# A helical minibinder against SdhE

## The starting design and its binding surface

The starting design was a 93-residue helical minibinder directed at the FAD assembly factor SdhE from an Alphaproteobacteria bacterium. All structures and binding effects described here came from modelling and have not been tested by experiment.

Target sequence: MNTAHSEDVESRRKRLRFRSHYRGMKEMDLLMGSFAVSHIDEFGHEQLDFYEALLDADDLDVWSWITGKPAPNDFDTPVLQMIRDFKFYEHNN

Starting binder sequence: SEEEKMEELREEYEEEVEKKAKKYGEKAKKGELTEKDLEEYEFIKEVYPGVYMSESLDEMIKSLEKARKEFEKKEPEFAPYFDEVLEKVKKLQ

The two are predicted to dock like this:
Amino acid sequence: MNTAHSEDVESRRKRLRFRSHYRGMKEMDLLMGSFAVSHIDEFGHEQLDFYEALLDADDLDVWSWITGKPAPNDFDTPVLQMIRDFKFYEHNN
Amino acid sequence: SEEEKMEELREEYEEEVEKKAKKYGEKAKKGELTEKDLEEYEFIKEVYPGVYMSESLDEMIKSLEKARKEFEKKEPEFAPYFDEVLEKVKKLQ
Repeated sequence: MNTAHSEDVESRRKRLRFRSHYRGMKEMDLLMGSFAVSHIDEFGHEQLDFYEALLDADDLDVWSWITGKPAPNDFDTPVLQMIRDFKFYEHNN
Repeated sequence: SEEEKMEELREEYEEEVEKKAKKYGEKAKKGELTEKDLEEYEFIKEVYPGVYMSESLDEMIKSLEKARKEFEKKEPEFAPYFDEVLEKVKKLQ
């Protein structure tokens, strides 16, 4: 299966890193952008598939999954859990 | 060459977006993120697509001038920073 359509992993990382800054919500843009800066260079094609699916999903849905609601099976992946562990807006107090 | 100059600008502003995402992500984790920080992140994100997606220095200038006009309506304090970017691009011509 030509998943990335012969795109190499470094080019995929760069393209998805760029996309991470441009979600739509200021807070989501910062969260995903800073996550990508920290982690995307670790990702191979499978992890990038999961990450790209999150970038394609609705901002409010992804936000709800990061901040407390269960994600659907298609999105309940180790990459989502990495973002949950990274997120800024954890409760305090 | 023009293409080399453009690629240097692209790398410079790509680095700036990543640096701001990292800096402000760290502030957000500490609970220190301010509205001004988010606005600075929005500013650099408005510069980067014009620099990245343009096919010529002339096109970069036009894209940045459009972004300046739109950004000035929201945040006039930051509009002069577009002038610094525009000056840099114009000097490369």

The binder met the target mainly through its first two helices. Helix 1 lay across the target's H21, L30, S34 and V37, formed a salt bridge with R17, and reached F86 and F88 at its far end. Helix 2 covered the target's F18, H21 and Y22 and extended to K26, D29 and L30. On that helix, the binder's Y41 and K45 each made polar contacts with both H21 and D29 of the target.

Each mutant was built from the best design so far, called the baseline, and compared with it.

## Around the target's F18, H21 and Y22

The first mutant carried P49->R, replacing a helix 2 proline that rested against the target's Y22. It was predicted to bind much more tightly and became the baseline. R49 kept that contact and added a hydrogen bond from its backbone to Y22, while the binder's M53 came against the target's F18. Two contacts lapsed, the packing of binder E18 with target R17 and of binder K45 with target D29. Proline lacks an amide hydrogen and strains a helix, so removing it may have let this stretch settle more closely onto the target.

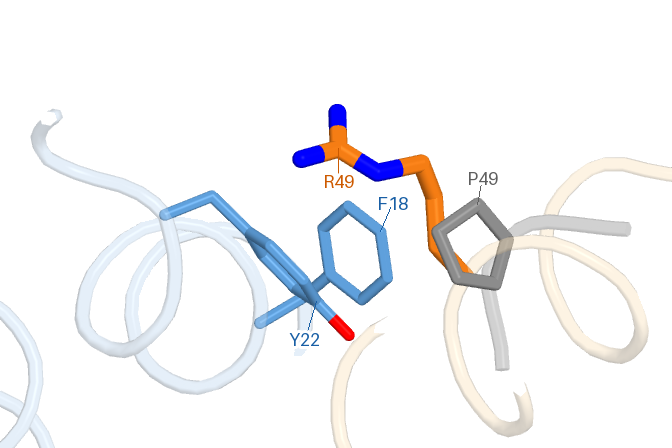
P49->R beside the target's F18 and Y22, with the old side chain in gray, the new one in orange and target residues in blue. Each close-up shows one of several predicted models, with close polar atoms joined by dashes; the description keeps to bonds found in a majority of the models.

The next mutant combined K29->E and Y48->W. The binder's K29, on helix 1, had lain against the target's F86 and F88, and its Y48, on helix 2, against F18. Predicted affinity was far lower. E29 only grazed the target's K87 and F88, while W48 spread across F18, H21 and Y22. Lost packing at position 29 or an awkward fit of the larger ring could have been responsible, but the pair did not separate these possibilities.

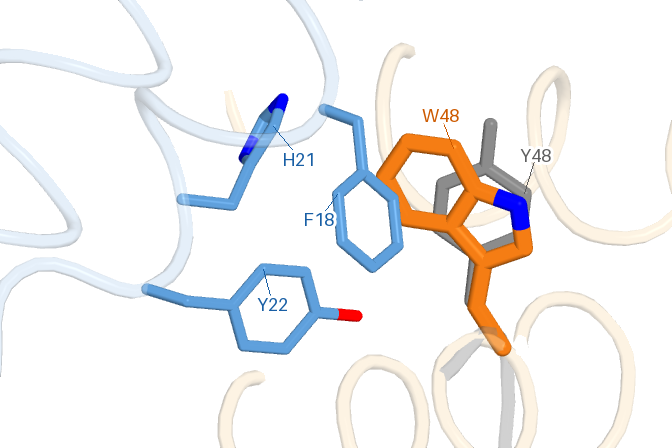
Y48->W with the target's F18, H21 and Y22.

On helix 1, E18->N replaced a glutamate that formed a salt bridge with the target's R17 and touched V37. This mutant outperformed the baseline in silico and was carried forward. N18 gave up the salt bridge, stayed against V37 and hydrogen-bonded to the target's H21. Binder E14 also gained contact with target K14, and binder Y48 with target Y22. A short, neutral amide probably suited the spot because it could pair with the histidine without holding a charge beside a hydrophobic valine.

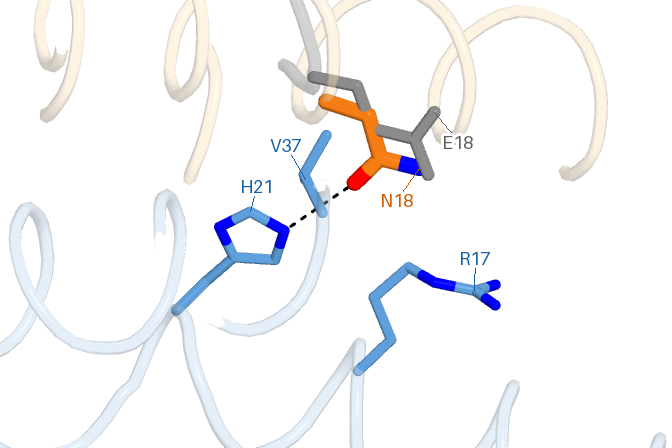
E18->N among the target's R17, H21 and V37.

Y48->W was then made alone, at a point when the binder's tyrosine touched both F18 and Y22 of the target. The mutant was predicted to bind more weakly. Tryptophan contacted the same two residues, so the contacts did not explain the decline, though the bulkier ring may have fitted less comfortably.

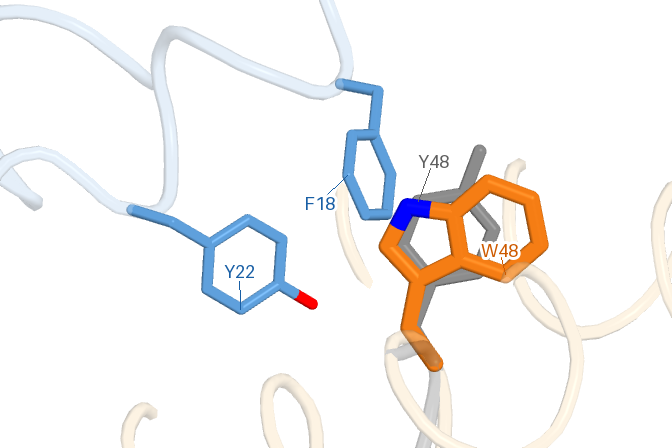
Y48->W next to the target's F18 and Y22.

## The target's D29 to V37 stretch and the binder's periphery

Two helix 1 changes, A21->R and K29->E, came next. The binder's A21 sat in light contact with the target's H21, L30, G33, S34 and V37, and its K29 lay against F86 and F88. The pair underperformed badly in silico, and the model could not place the binder with confidence, leaving no new contacts to interpret. An arginine might have been hard to accommodate in so enclosed a position. However, K29->E had now appeared in two much poorer mutants and could also have contributed.

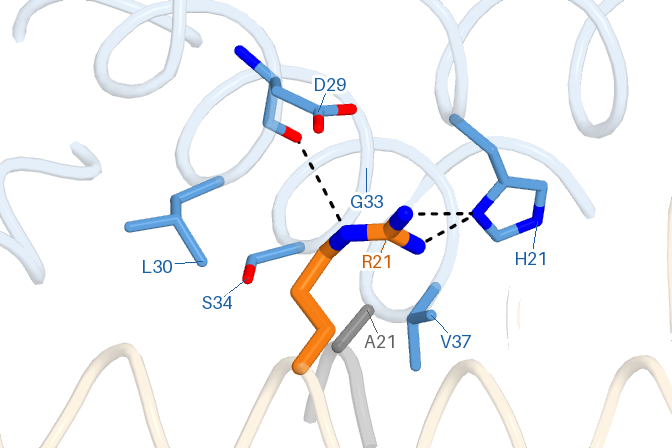
A21->R with the target's H21, D29, L30, G33, S34 and V37.

K45->E reversed a charge on helix 2. The binder's lysine had formed a salt bridge with the target's D29, hydrogen-bonded to the backbone of H21, and packed against H21 and Y22, with its own backbone bonded to Y22. The mutant was predicted to bind far worse. E45 retained the packing and the bond to Y22, but lost the bond to H21 and put a negative charge beside D29. The binder's Y41 also lost its hydrogen bond to the D29 backbone. A new salt bridge from binder E75 to target K26 did not compensate, which suggested that the lysine's polar network was hard to replace.

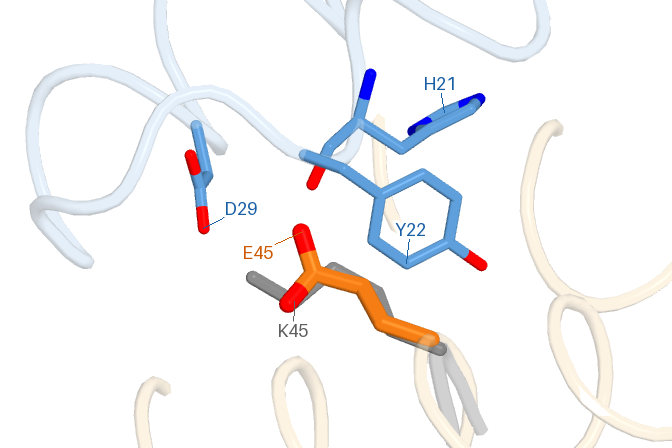
K45->E with the target's H21, Y22 and D29.

V89->I altered a helix 4 residue of the binder that had no lasting contact with the target. Predicted affinity was essentially unchanged, and the baseline stayed. The isoleucine also remained clear of the interface, as might be expected for a conservative swap at that position.

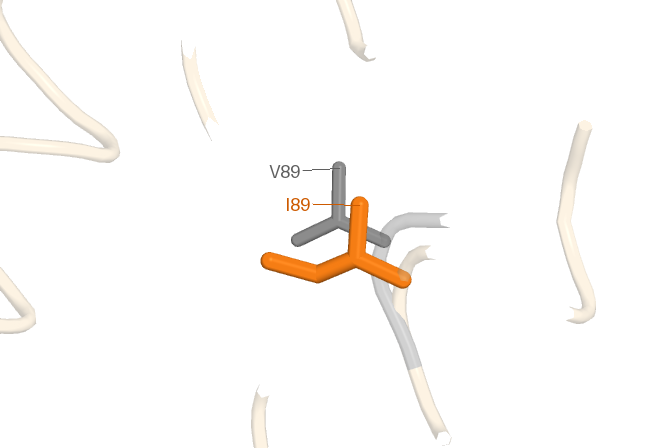
V89->I, with no target residue near enough to be drawn.

Another mutant joined A21->Y on helix 1 with L38->F on helix 2. The binder's alanine had only skimmed the target surface around G33 and S34, and its leucine had brushed L30. Binding was predicted to be much weaker. Y21 hydrogen-bonded to the target's H21, bonded to S34 through its backbone, and pressed against H21, G33, S34 and V37. F38 reached the target's K26 and L30. Meanwhile the binder's V17 lost its packing with H21, and N18 lost its hydrogen bond to the same residue. The added bulk may have displaced helix 1, trading established contacts for less useful ones, although neither change could be blamed individually.

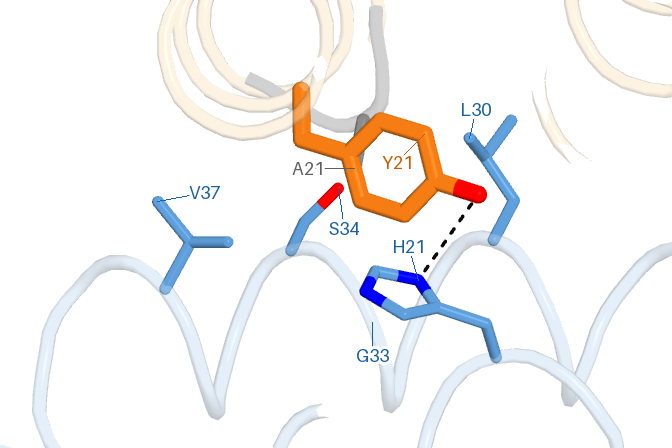
A21->Y with the target's H21, L30, G33, S34 and V37.

## The target's K14 and F18 edge

Y52->K removed a helix 2 ring that lay against the target's F18. This single change left predicted affinity far lower, and no reliable bound arrangement emerged. The likely costs were the loss of aromatic packing and the arrival of a positive charge near the target's K14 and R15.

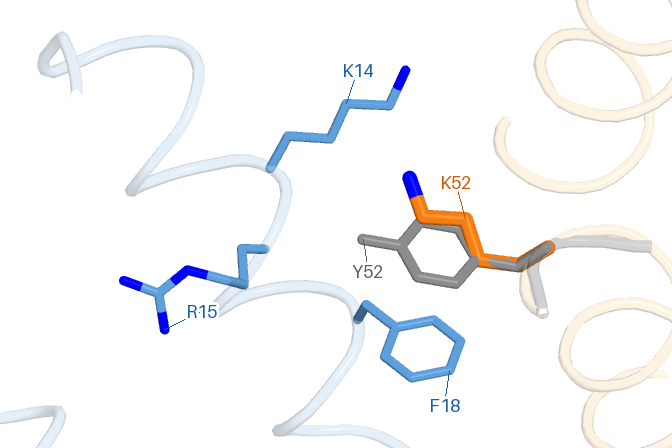
Y52->K, with the mutant laid onto the earlier design's pose, near the target's K14, R15 and F18.

E7->T and R49->K were tested together. The binder's E7, on helix 1, had formed a salt bridge with the target's K14, and its R49 had packed against Y22 and bonded to it through the backbone. The mutant performed about as well as the baseline in silico and was not kept. T7 made no persistent contact, whereas K49 preserved both interactions with Y22. Unless opposing effects cancelled, the outer salt bridge counted for little and position 49 did not specifically need arginine.

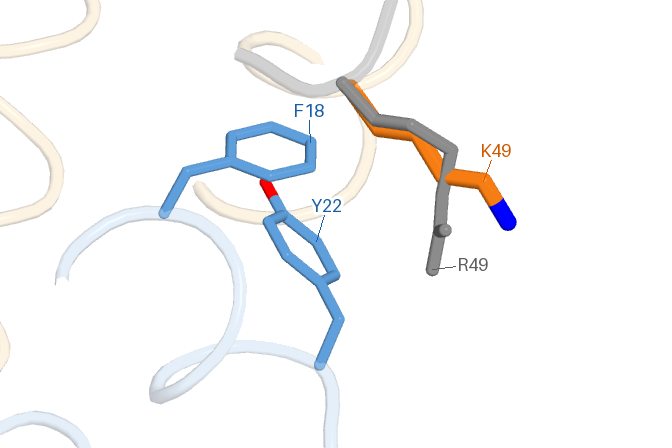
R49->K beside the target's F18 and Y22.

## The target's L30 and F86 patch and its aromatic neighbours

K22->L and G25->F changed one face of helix 1. The binder's K22 had touched the target's V37, while G25, with no side chain, made only marginal contact with L30, S34 and F88. The mutant was predicted to bind better and became the new baseline. L22 lay against the target's S34 and V37, and F25 reached L30, L31, S34 and F86. The backbone of binder A21 gained a hydrogen bond to S34. In exchange, the binder's E14, A28 and K29 lost packing with the target's K14, F88 and F86, respectively. Covering this largely hydrophobic patch probably outweighed those losses, and replacing glycine may have steadied the helix. The credit belonged to the pair.

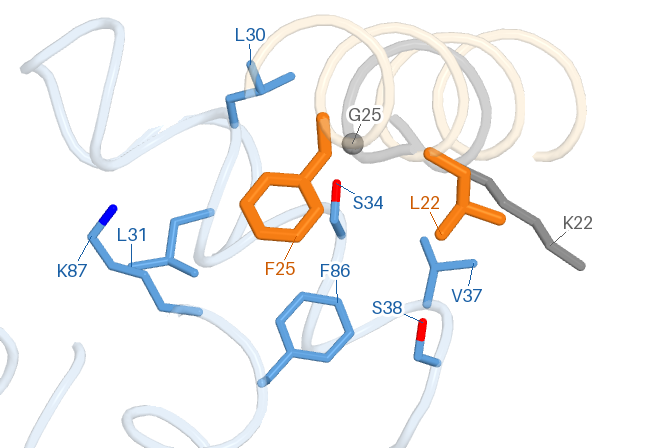
G25->F and K22->L with the target's L30, L31, S34, V37, S38, F86 and K87.

Y48->W was repeated on this baseline, where the binder's tyrosine still touched the target's F18 and Y22. Once again, predicted affinity was lower. Tryptophan found no additional partner, and the repeated result suggested that tyrosine was the better fit between these two rings.

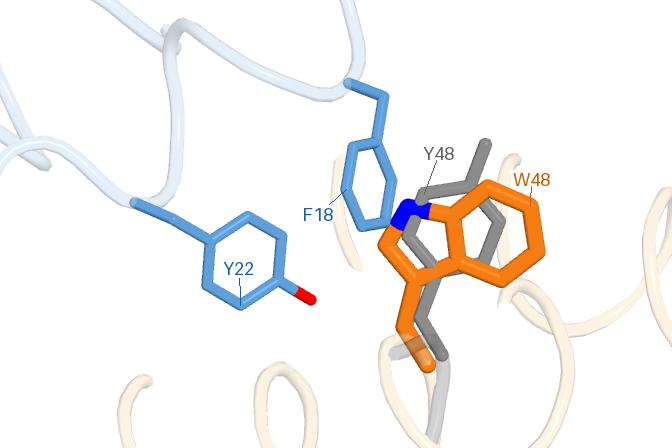
Y48->W against the target's F18 and Y22.

On helix 2, K45->M was paired with Y52->W. The binder's lysine had linked the target's H21, Y22 and D29, and its tyrosine had rested on F18. The mutant was predicted to bind far more weakly. M45 touched Y22 and D29 and kept its backbone bond to Y22, but could form neither the salt bridge nor the side-chain bond to H21. The binder's Y41 lost both its hydrogen bond and its packing with D29. W52 contacted the target's K14 as well as F18. The resemblance to K45->E pointed toward loss of the lysine's amino group, though the tryptophan may have shared the blame.

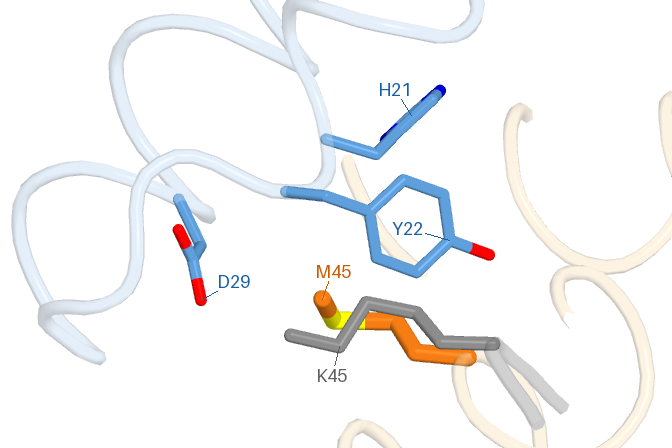
K45->M with the target's H21, Y22 and D29.

R10->H and M53->L involved a helix 1 arginine with no stable target contact and a helix 2 methionine that touched the target's F18. The pair made no appreciable difference to predicted binding, so the baseline was retained. H10 stayed out of contact and L53 took over the packing against F18, suggesting that either aliphatic side chain could serve there.

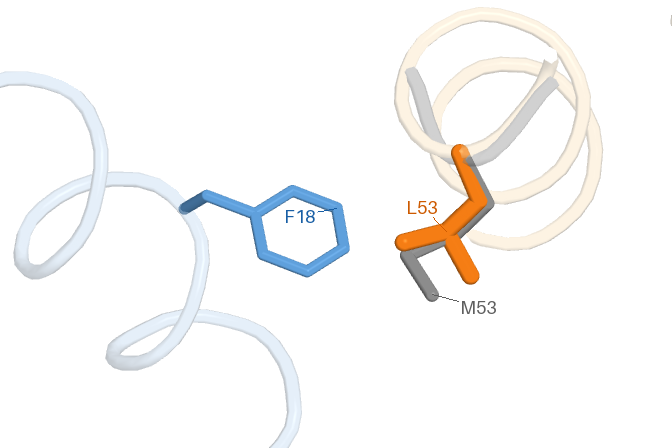
M53->L beside the target's F18.

## Helix 1 between the target's R17 and L30

E14->D and Y24->R replaced the binder glutamate that paired with the target's R17 and the binder tyrosine that covered L30. This mutant underperformed by a wide margin in silico, and its position on the target was uncertain. The shorter aspartate may have struggled to reach R17, and arginine was probably a poor cover for a leucine. Neither explanation could be checked against a dependable structure.

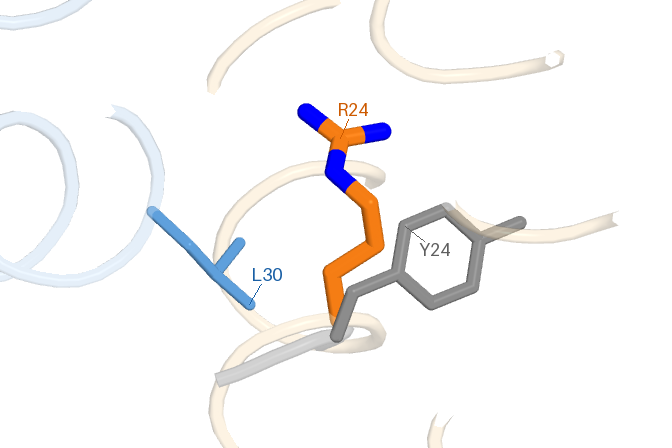
Y24->R, with the mutant laid onto the earlier design's pose, beside the target's L30.

E14->R and F25->A altered the same binder glutamate, still paired with the target's R17, and the phenylalanine that contacted L30, L31, S34 and F86. The mutant was predicted to bind worse. R14 placed a positive charge close to R17, and A25 touched only the target's F88. The binder's A21 exchanged its hydrogen bond to S34 for simple packing, A28 regained the target's F88, and Y48 lost Y22. Charge repulsion and an uncovered hydrophobic patch were both plausible causes.

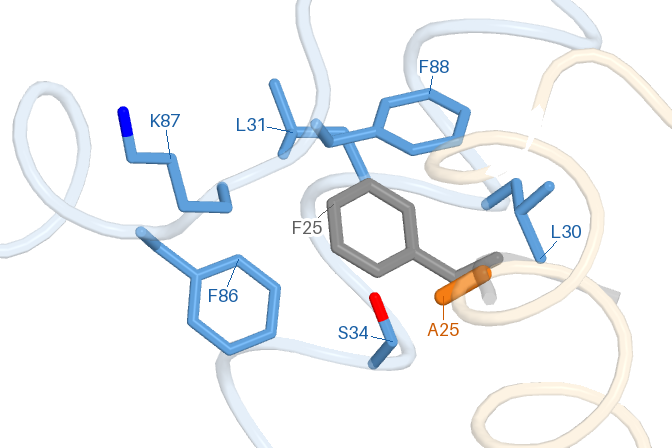
F25->A with the target's L30, L31, S34, F86, K87 and F88.

## The resulting design and the target's preferences

The best design overall carried P49->R, E18->N, K22->L and G25->F. It was predicted to bind much more tightly than the starting design, and its interface was modelled with confidence.

Final binder sequence: SEEEKMEELREEYEEEVNKKALKYFEKAKKGELTEKDLEEYEFIKEVYRGVYMSESLDEMIKSLEKARKEFEKKEPEFAPYFDEVLEKVKKLQ

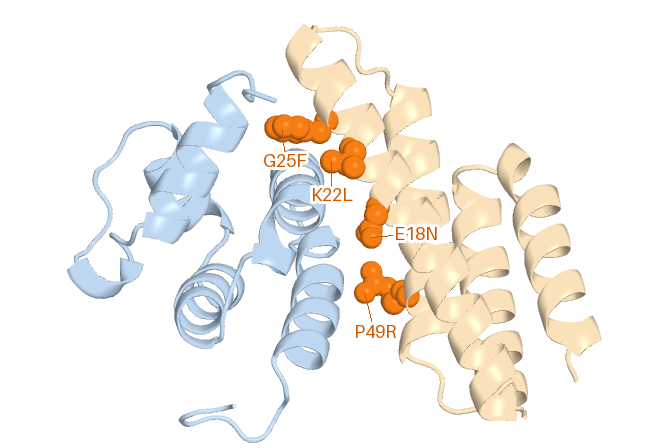
The final complex, with the target in pale blue, the binder in pale orange and side chains that differ from the start as orange spheres.

On binder helix 2, the predictions favored lysine at 45, where it joined Y41 in a polar network with the target's H21 and D29. They favored tyrosines at 48 and 52 against the target's F18, with methionine or leucine at 53. Position 49, beside the target's Y22, did well with arginine and apparently tolerated lysine.

On helix 1, the predictions favored asparagine at 18 to bond with the target's H21, and leucine at 22 together with phenylalanine at 25 to cover the surface formed by L30, L31, S34, V37 and F86. Evidence from paired changes also supported keeping a small residue at binder position 21, tyrosine at 24, and glutamate at 14 opposite the target's R17.

The clearest choices to avoid in the binder were proline at 49, glutamate at 45, tryptophan at 48 and lysine at 52. Methionine at 45, glutamate at 29 and bulky residues at 21 were suspect but never isolated. Overall, the models favored hydrophobic side chains over the target's nonpolar patches, provided the polar contacts around its H21 and D29 stayed intact.